# Reading a nanobody interface on a Kineosporia protein

The surface this nanobody covers is made mostly of helices and loops, with aromatic and aliphatic side chains, small glycines and alanines, and a few charges. It belongs to a nuclear transport factor 2 family protein from Kineosporia. Every structure and every effect on binding described here comes from computation, with no experiment behind it.

Target sequence: MSTALPTVIVQWLDRINHRDAQGAGECFAEDAVFHYAMPHPPVRGRDGIRGMFAGQAATYVKISWEVTAFAVDGPRVWMERVDRFFTAQGREIAIECAGVAEVHDGLITEVRDYVDLSTWEQRSKS

Starting nanobody: DVQLVESGGGLVQPGGSLRLSCAASESTYNMVNAAWYRQGPGEQRELVAVILIYDTTKYADSVKGRFTISRDNAKNMVYLLMSNLRPEDTAVYYCNRFLEEPWGQGTQVTVSS

Predicted complex (target, then binder):
Amino acid sequence: MSTALPTVIVQWLDRINHRDAQGAGECFAEDAVFHYAMPHPPVRGRDGIRGMFAGQAATYVKISWEVTAFAVDGPRVWMERVDRFFTAQGREIAIECAGVAEVHDGLITEVRDYVDLSTWEQRSKS
Amino acid sequence: DVQLVESGGGLVQPGGSLRLSCAASESTYNMVNAAWYRQGPGEQRELVAVILIYDTTKYADSVKGRFTISRDNAKNMVYLLMSNLRPEDTAVYYCNRFLEEPWGQGTQVTVSS
Repeated sequence: MSTALPTVIVQWLDRINHRDAQGAGECFAEDAVFHYAMPHPPVRGRDGIRGMFAGQAATYVKISWEVTAFAVDGPRVWMERVDRFFTAQGREIAIECAGVAEVHDGLITEVRDYVDLSTWEQRSKS
Repeated sequence: DVQLVESGGGLVQPGGSLRLSCAASESTYNMVNAAWYRQGPGEQRELVAVILIYDTTKYADSVKGRFTISRDNAKNMVYLLMSNLRPEDTAVYYCNRFLEEPWGQGTQVTVSS
């Protein structure tokens, strides 16, 4: 059994949780691919991925993504998370996510996340 | 390099509608988090609409309920559907990724009777 998340995954999530979009983007390979909600078209490239995280950081005053379960199988890191976002009005919006990250040479090369977008829409109403 | 092209503006009567489009010349300039801005005569540029991942949208109070931002990620296109236009919506409209200063030429929208 793998006993720990890869260092780059821990760094990525830490930077997300500090709303550090630049640092979060640097965890990704230059040509990385991020599927933020399969099967929607992905975000391609480190710069686009950084921009995606920057938009979240600018929108929410606090972000707290929590890994609740994981398994590591070679380059693949399977995770369940609860991704929590906090609005300026004090509301928490939490969404359950399952996904896989692929790690090569100390960088994330792909993420495929699965989320219930109908639930997100319902919870994000203000 | 990367070009941003805004289009779809024009002259329209009050109460009319227009659909603006924003195209990035390179698919590597990802527009998943996108924004529309506008600048009226003698005015500061203002944020009009934002679309984020999960299709989360935000609007300036002055356009809420009348404007709709959308995107087509496969085509790397962003749109602004403007309905029930008013003379105060007259401006040059610009797009870019959210938090990036717009650098396209913009598209003029003029609402006049």

Residues are numbered sequentially along each chain, without an antibody numbering scheme. Substitutions are always in the nanobody, and each mutant is compared with the parent sequence, the best design up to that point.

## 1. What does Y54L do in CDR2?

Prediction: The mutant ranks lower and is set aside. The nanobody's Y54 rests against target Y36, A37, V115, L117 and W120, while leucine misses A37 and V115. A broad aromatic ring probably fills this hydrophobic patch better than a shorter, branched chain.

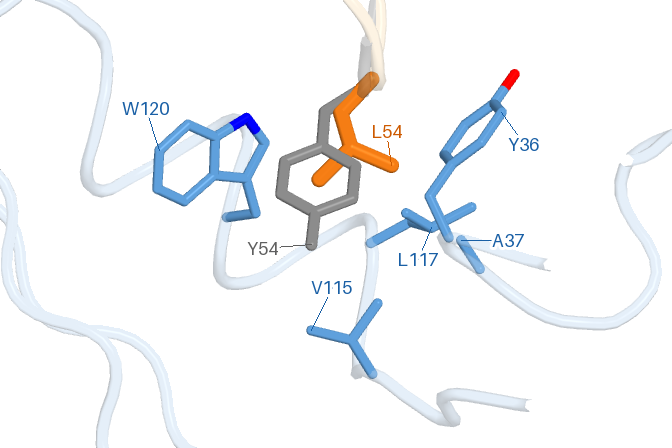
Y54L with target Y36, A37, V115, L117 and W120; in the close-ups, the old side chain is gray, the new one orange and the target's residues blue. In every panel, a dashed line is a polar contact in that particular model; the text follows the consensus of the predictions, so the two can differ.

## 2. How does N30Y+R97H fare?

Prediction: Affinity is predicted to decrease, so the parent sequence stays. In CDR1, tyrosine loses the contact that N30 makes with target V43. In CDR3, histidine only grazes target G51, giving up the salt bridge between R97 and target D47. Histidine is shorter than arginine and mostly neutral, which could explain the loss, but the two substitutions cannot be judged separately.

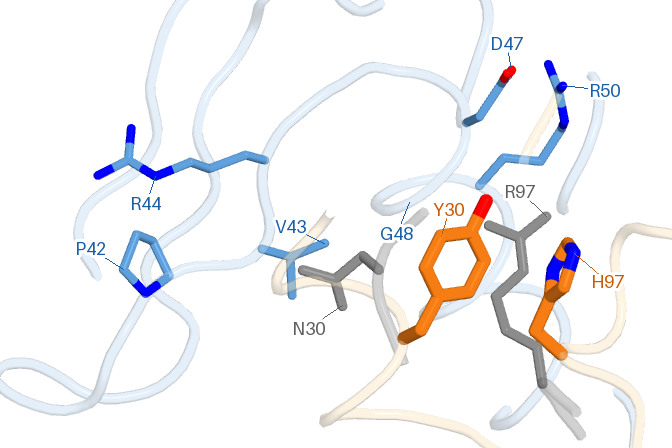
N30Y+R97H with target V43, D47, G48 and R50.

## 3. What follows from N30M+I53F?

Prediction: This mutant ranks higher and becomes the parent sequence. Methionine keeps the CDR1 contact with target V43. In CDR2, I53 touches target Y36 and M52, whereas phenylalanine lies against M52, Q56, W65 and F85. Reaching further into this largely nonpolar area may help, though neither substitution is tested alone.

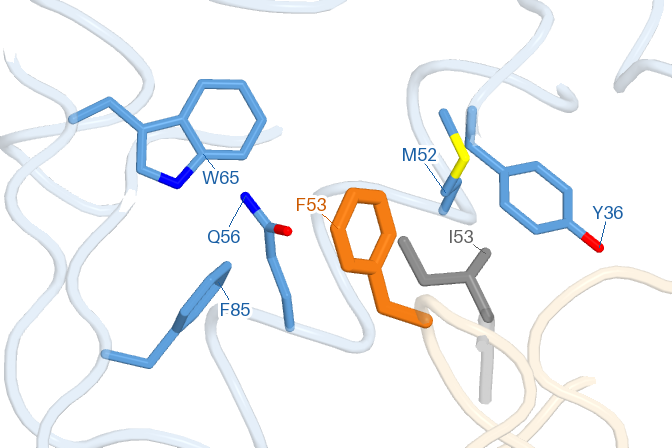
I53F with target Y36, M52, Q56, W65 and F85.

## 4. What does L99G do in CDR3?

Prediction: The ranking is essentially unchanged, and leucine stays. In this parent sequence, the nanobody's L99 only brushes target A58, and glycine makes no lasting contact. The leucine side chain seems to contribute little.

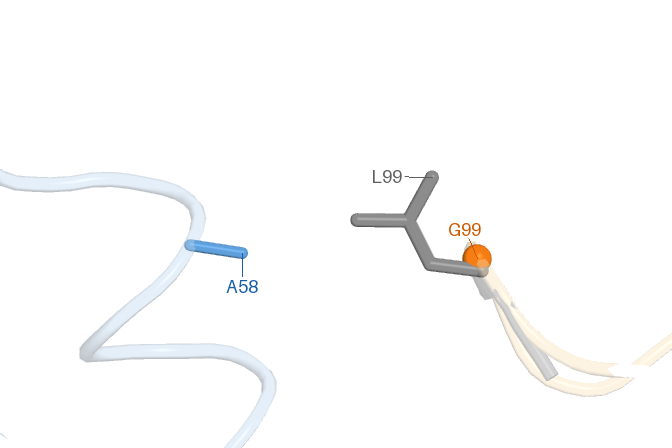
L99G with target A58.

## 5. How does R97K compare?

Prediction: The mutant ranks far lower and is dropped. Like arginine, lysine forms a salt bridge with target D47 and sits near the positive charge of target R50, so the contacts do not explain the gap. Arginine's flat guanidinium group spreads its charge and offers more hydrogen-bonding options, which may matter here.

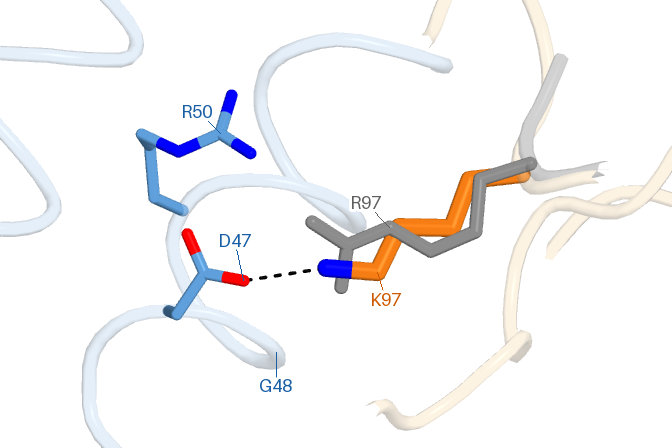
R97K with target D47, G48 and R50.

## 6. What happens with F53I+T56D?

Prediction: Predicted affinity decreases, and neither CDR2 substitution is kept. Isoleucine falls back to target Y36 and M52, losing Q56, W65 and F85. Aspartate preserves the hydrogen bond that T56 makes with target W120 and also leans on that residue. The nanobody's N33 loses its hydrogen bond to the target G51 backbone. Either the shorter reach or the added charge could be responsible.

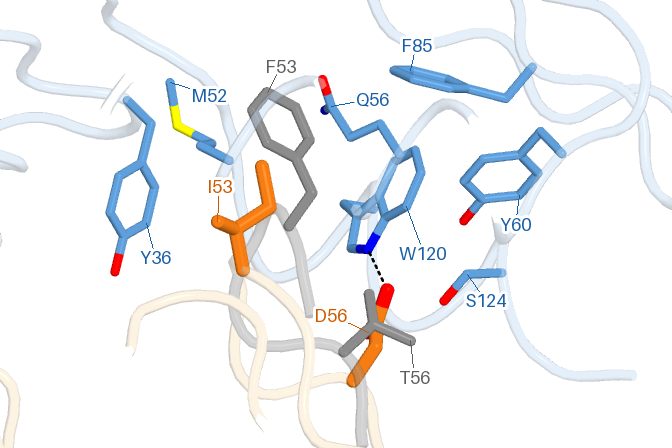
F53I+T56D with target Y36, M52, Q56, F85 and W120.

## 7. What does L99P do in CDR3?

Prediction: The mutant ranks higher, and P99 is carried forward. Proline settles against target A58, which leucine only skims. Its compact ring may suit the low profile of this helix while also stiffening the nanobody's loop. Glycine, which leaves the ranking level, offers neither advantage.

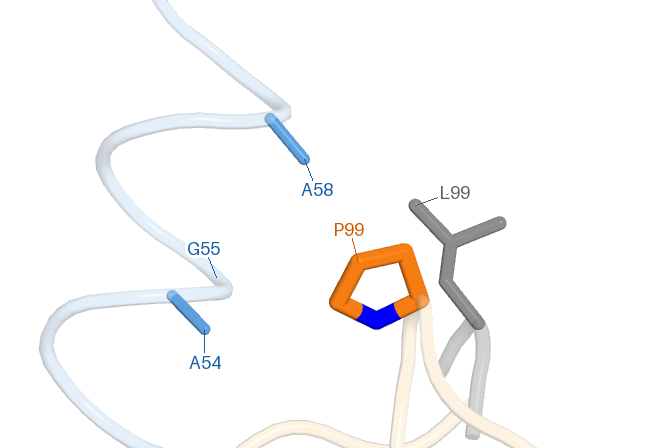
L99P with target A54, G55 and A58.

## 8. How does T56Y fare?

Prediction: It ranks lower, so threonine remains. Tyrosine trades the hydrogen bond to target W120 for contact with target T59 and S124. Elsewhere, the nanobody's V32 comes away from target G48, G51 and M52. The large ring may shift how the nanobody sits, and the contacts gained, including a hydrogen bond from its Y54 to the target Y36 backbone, apparently do not compensate.

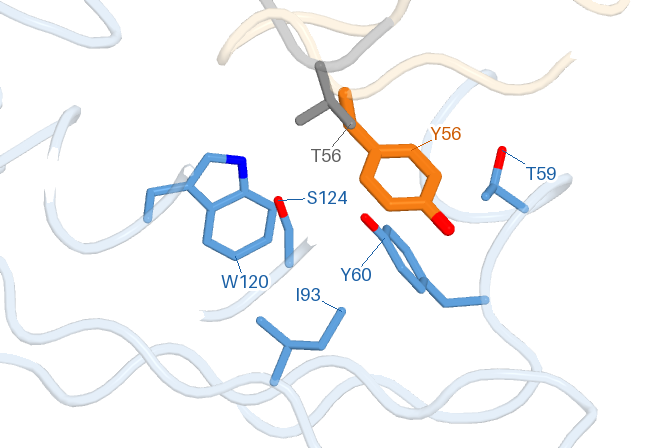
T56Y with target T59, W120 and S124.

## 9. What is the effect of F53H?

Prediction: Predicted affinity stays about level, and the parent sequence is retained. Phenylalanine here touches target Y36, M52, W65 and F85. Histidine keeps Y36 and M52, loses the other aromatics and adds a hydrogen bond involving the backbone with Y36. Polar contact may offset the lost packing, suggesting that this position has more than one workable arrangement.

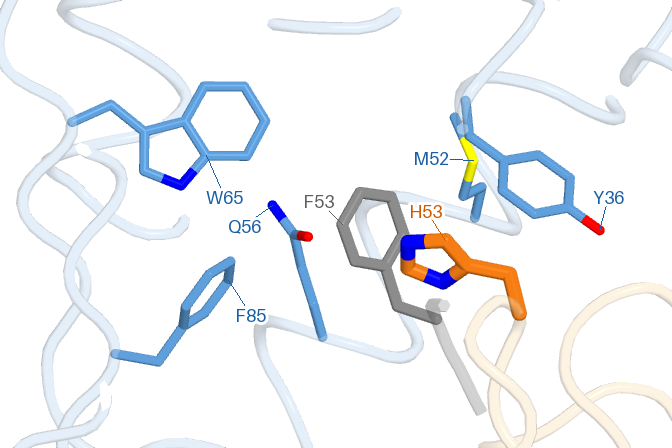
F53H with target Y36, M52, W65 and F85.

## 10. What follows from L52W+F53M?

Prediction: Predicted affinity increases, and both CDR2 substitutions enter the parent sequence. Tryptophan keeps leucine's contact with target T59 and adds a hydrogen bond to target Y60, something leucine's side chain cannot form. Methionine retains target F85 and reaches W120, leaving Y36, M52 and W65. The nanobody's Y54 also regains target A37. The new hydrogen bond and a flexible sulfur-containing chain among aromatic rings are both plausible contributors, but their shares are unknown.

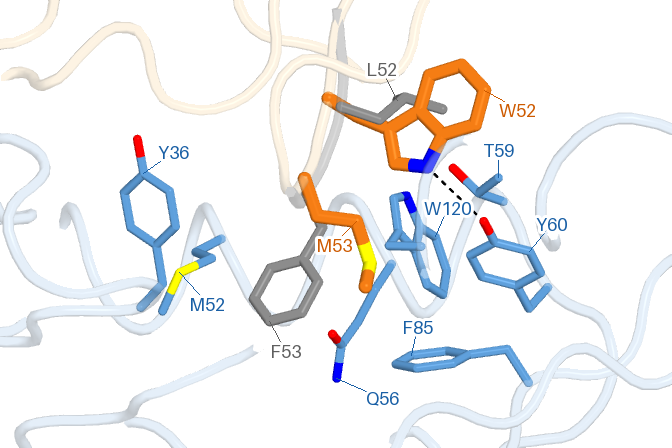
L52W+F53M with target Y36, M52, T59, Y60, F85 and W120.

## 11. How does N33T+T56S compare?

Prediction: The pair ranks lower and is not adopted. In CDR1, threonine still touches target G55 but lacks the hydrogen bond from N33 to the target G51 backbone. In CDR2, serine keeps the bond to target W120, while the nanobody's M53 moves from target F85 and W120 to Y36 and M52. Asparagine's longer reach may matter, although the serine could also play a part.

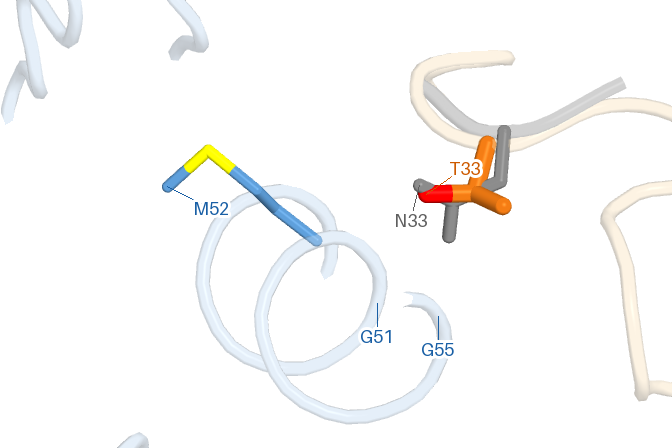
N33T with target G51, M52 and G55.

## 12. What does F98L do in CDR3?

Prediction: Predicted affinity decreases sharply, so F98 stays. Phenylalanine lies on target G55, which leucine hardly reaches, and the nanobody's M53 also loses target W120. Glycine leaves the helix backbone exposed, and a flat ring probably covers it better than a branched chain.

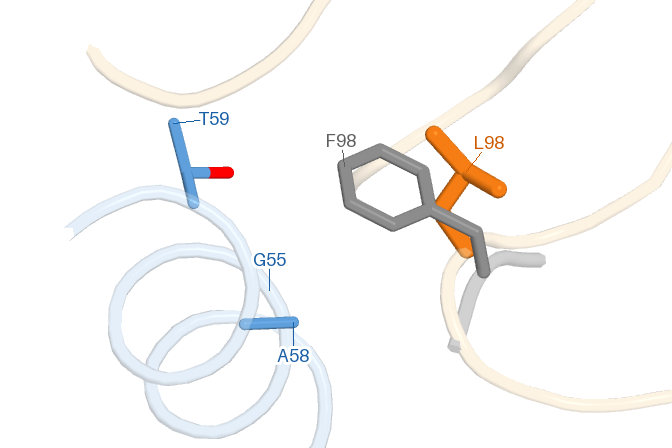
F98L with target G55, A58 and T59.

## 13. What does R97K do in the current parent sequence?

Prediction: The mutant ranks far lower, and arginine is kept. R97 pairs with target D47 in the parent sequence, but the lysine mutant cannot be placed reliably on the target, so its contacts are unknown. Together with mutant 5, this suggests that positive charge alone is insufficient.

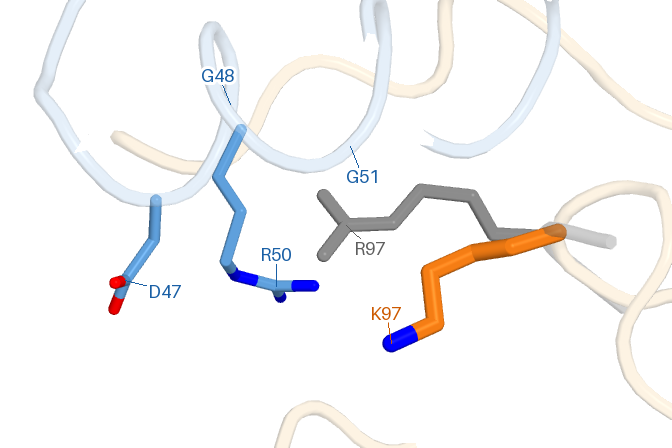
R97K with target D47, G48, R50 and G51.

## 14. What happens with Y29F+N33L?

Prediction: This CDR1 mutant ranks much lower and is discarded. Its placement is too uncertain to interpret. In the parent sequence, Y29 makes only glancing contact with target D47, while N33 bonds to the target G51 backbone and touches G55. Leucine's side chain cannot make that hydrogen bond, a possible cause, but the loss of the tyrosine hydroxyl may contribute too.

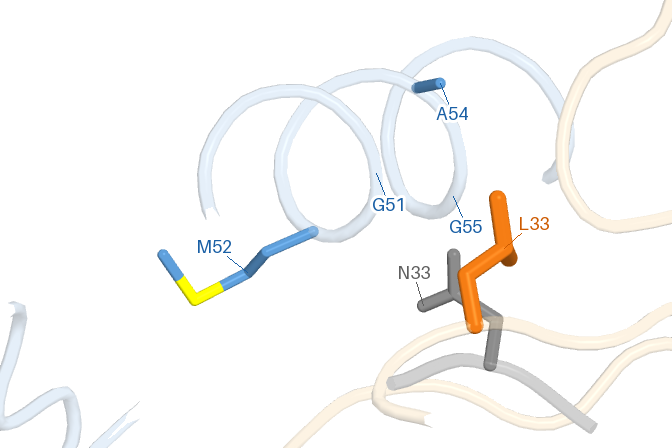
N33L with target G51, M52, A54 and G55.

## 15. How does T56F+F98Y fare?

Prediction: A large decrease in predicted affinity leaves the parent sequence in place. The nanobody adopts a different pose, in which F56 lies against target M52, G55, Q56, Y60 and F85, without threonine's hydrogen bond to W120. Its Y98 has no stable contact to replace that of F98 with target G55. Either substitution could drive the rearrangement, and the extensive packing around F56 does not rescue the ranking.

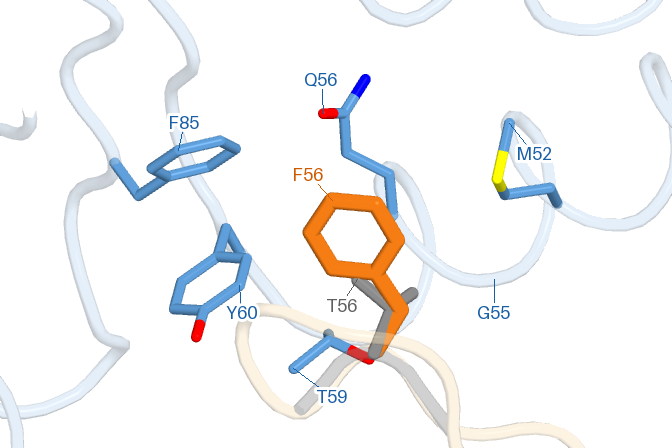
T56F with target M52, G55, Q56, Y60 and F85, the old binder laid onto the new pose.

## 16. What is the effect of T28D+F98L?

Prediction: The mutant ranks far lower and is not kept. No dependable binding arrangement emerges. In the parent sequence, T28 in CDR1 just grazes target D47, so an aspartate there might be repelled. F98L removes the ring over target G55 and is already very costly alone, so it may account for the result without any effect from T28D.

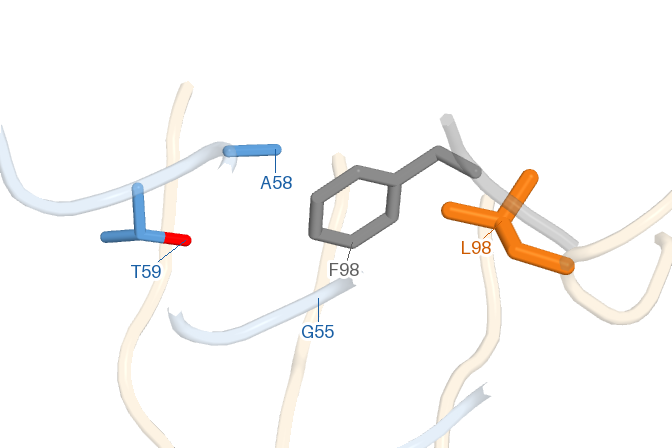
F98L with target G55, A58 and T59.

## 17. What does M53I do in CDR2?

Prediction: Predicted affinity decreases steeply, and methionine remains. Isoleucine touches target Y36 in place of F85 and W120. The nanobody's W52 switches its hydrogen bond from target Y60 to T59, its Y54 loses target A37, and its N33 loses target G55. Isoleucine branches next to the backbone, unlike methionine, phenylalanine and histidine, and that shape may unsettle its neighbors.

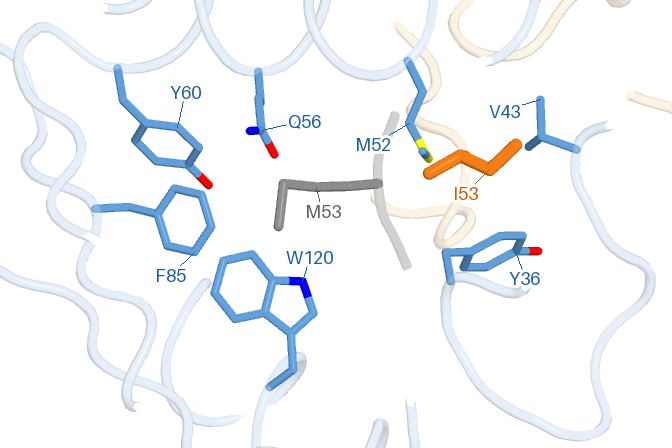
M53I with target Y36, F85 and W120.

## Which design ranks highest overall?

Mutant 10 is the best design. It differs from the start by N30M+L52W+I53M+L99P, ranks far higher and has a confidently predicted interface.

Final nanobody: DVQLVESGGGLVQPGGSLRLSCAASESTYMMVNAAWYRQGPGEQRELVAVIWMYDTTKYADSVKGRFTISRDNAKNMVYLLMSNLRPEDTAVYYCNRFPEEPWGQGTQVTVSS

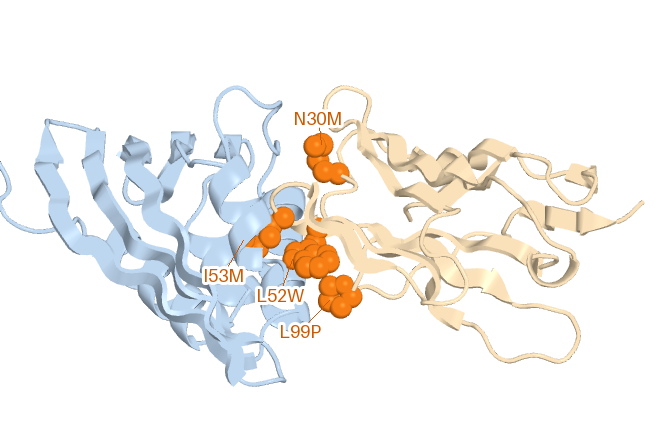
The whole final complex, with the target pale blue, the binder pale orange and the side chains that differ from the start as orange spheres.

## What does this target want from a binder?

In CDR2, the predictions favor aromatic Y54 across the target's hydrophobic patch around Y36, V115, L117 and W120. They favor the nanobody's W52 and M53 as a pair, with tryptophan bonding to target Y60 and methionine against target F85 and W120. Small, polar T56 supplies a hydrogen bond to target W120.

Along the target helix bearing G51, G55 and A58, the favored nanobody residues are N33 for a hydrogen bond to the backbone, F98 for a flat ring and P99 for a compact fit. The charged end of that helix takes arginine at nanobody position 97, paired with target D47. The nanobody's E100 pairs with target R50, and its V32, N73 and A74 add further contacts, though none of these is varied. Its M30 has no steady contact in the final model, so its value is uncertain.

The predictions argue against leucine at nanobody positions 54 and 98, lysine at 97, isoleucine at 53 beside W52, and tyrosine at 56. Replacing N33 also looks unfavorable, although that evidence comes only from double substitutions.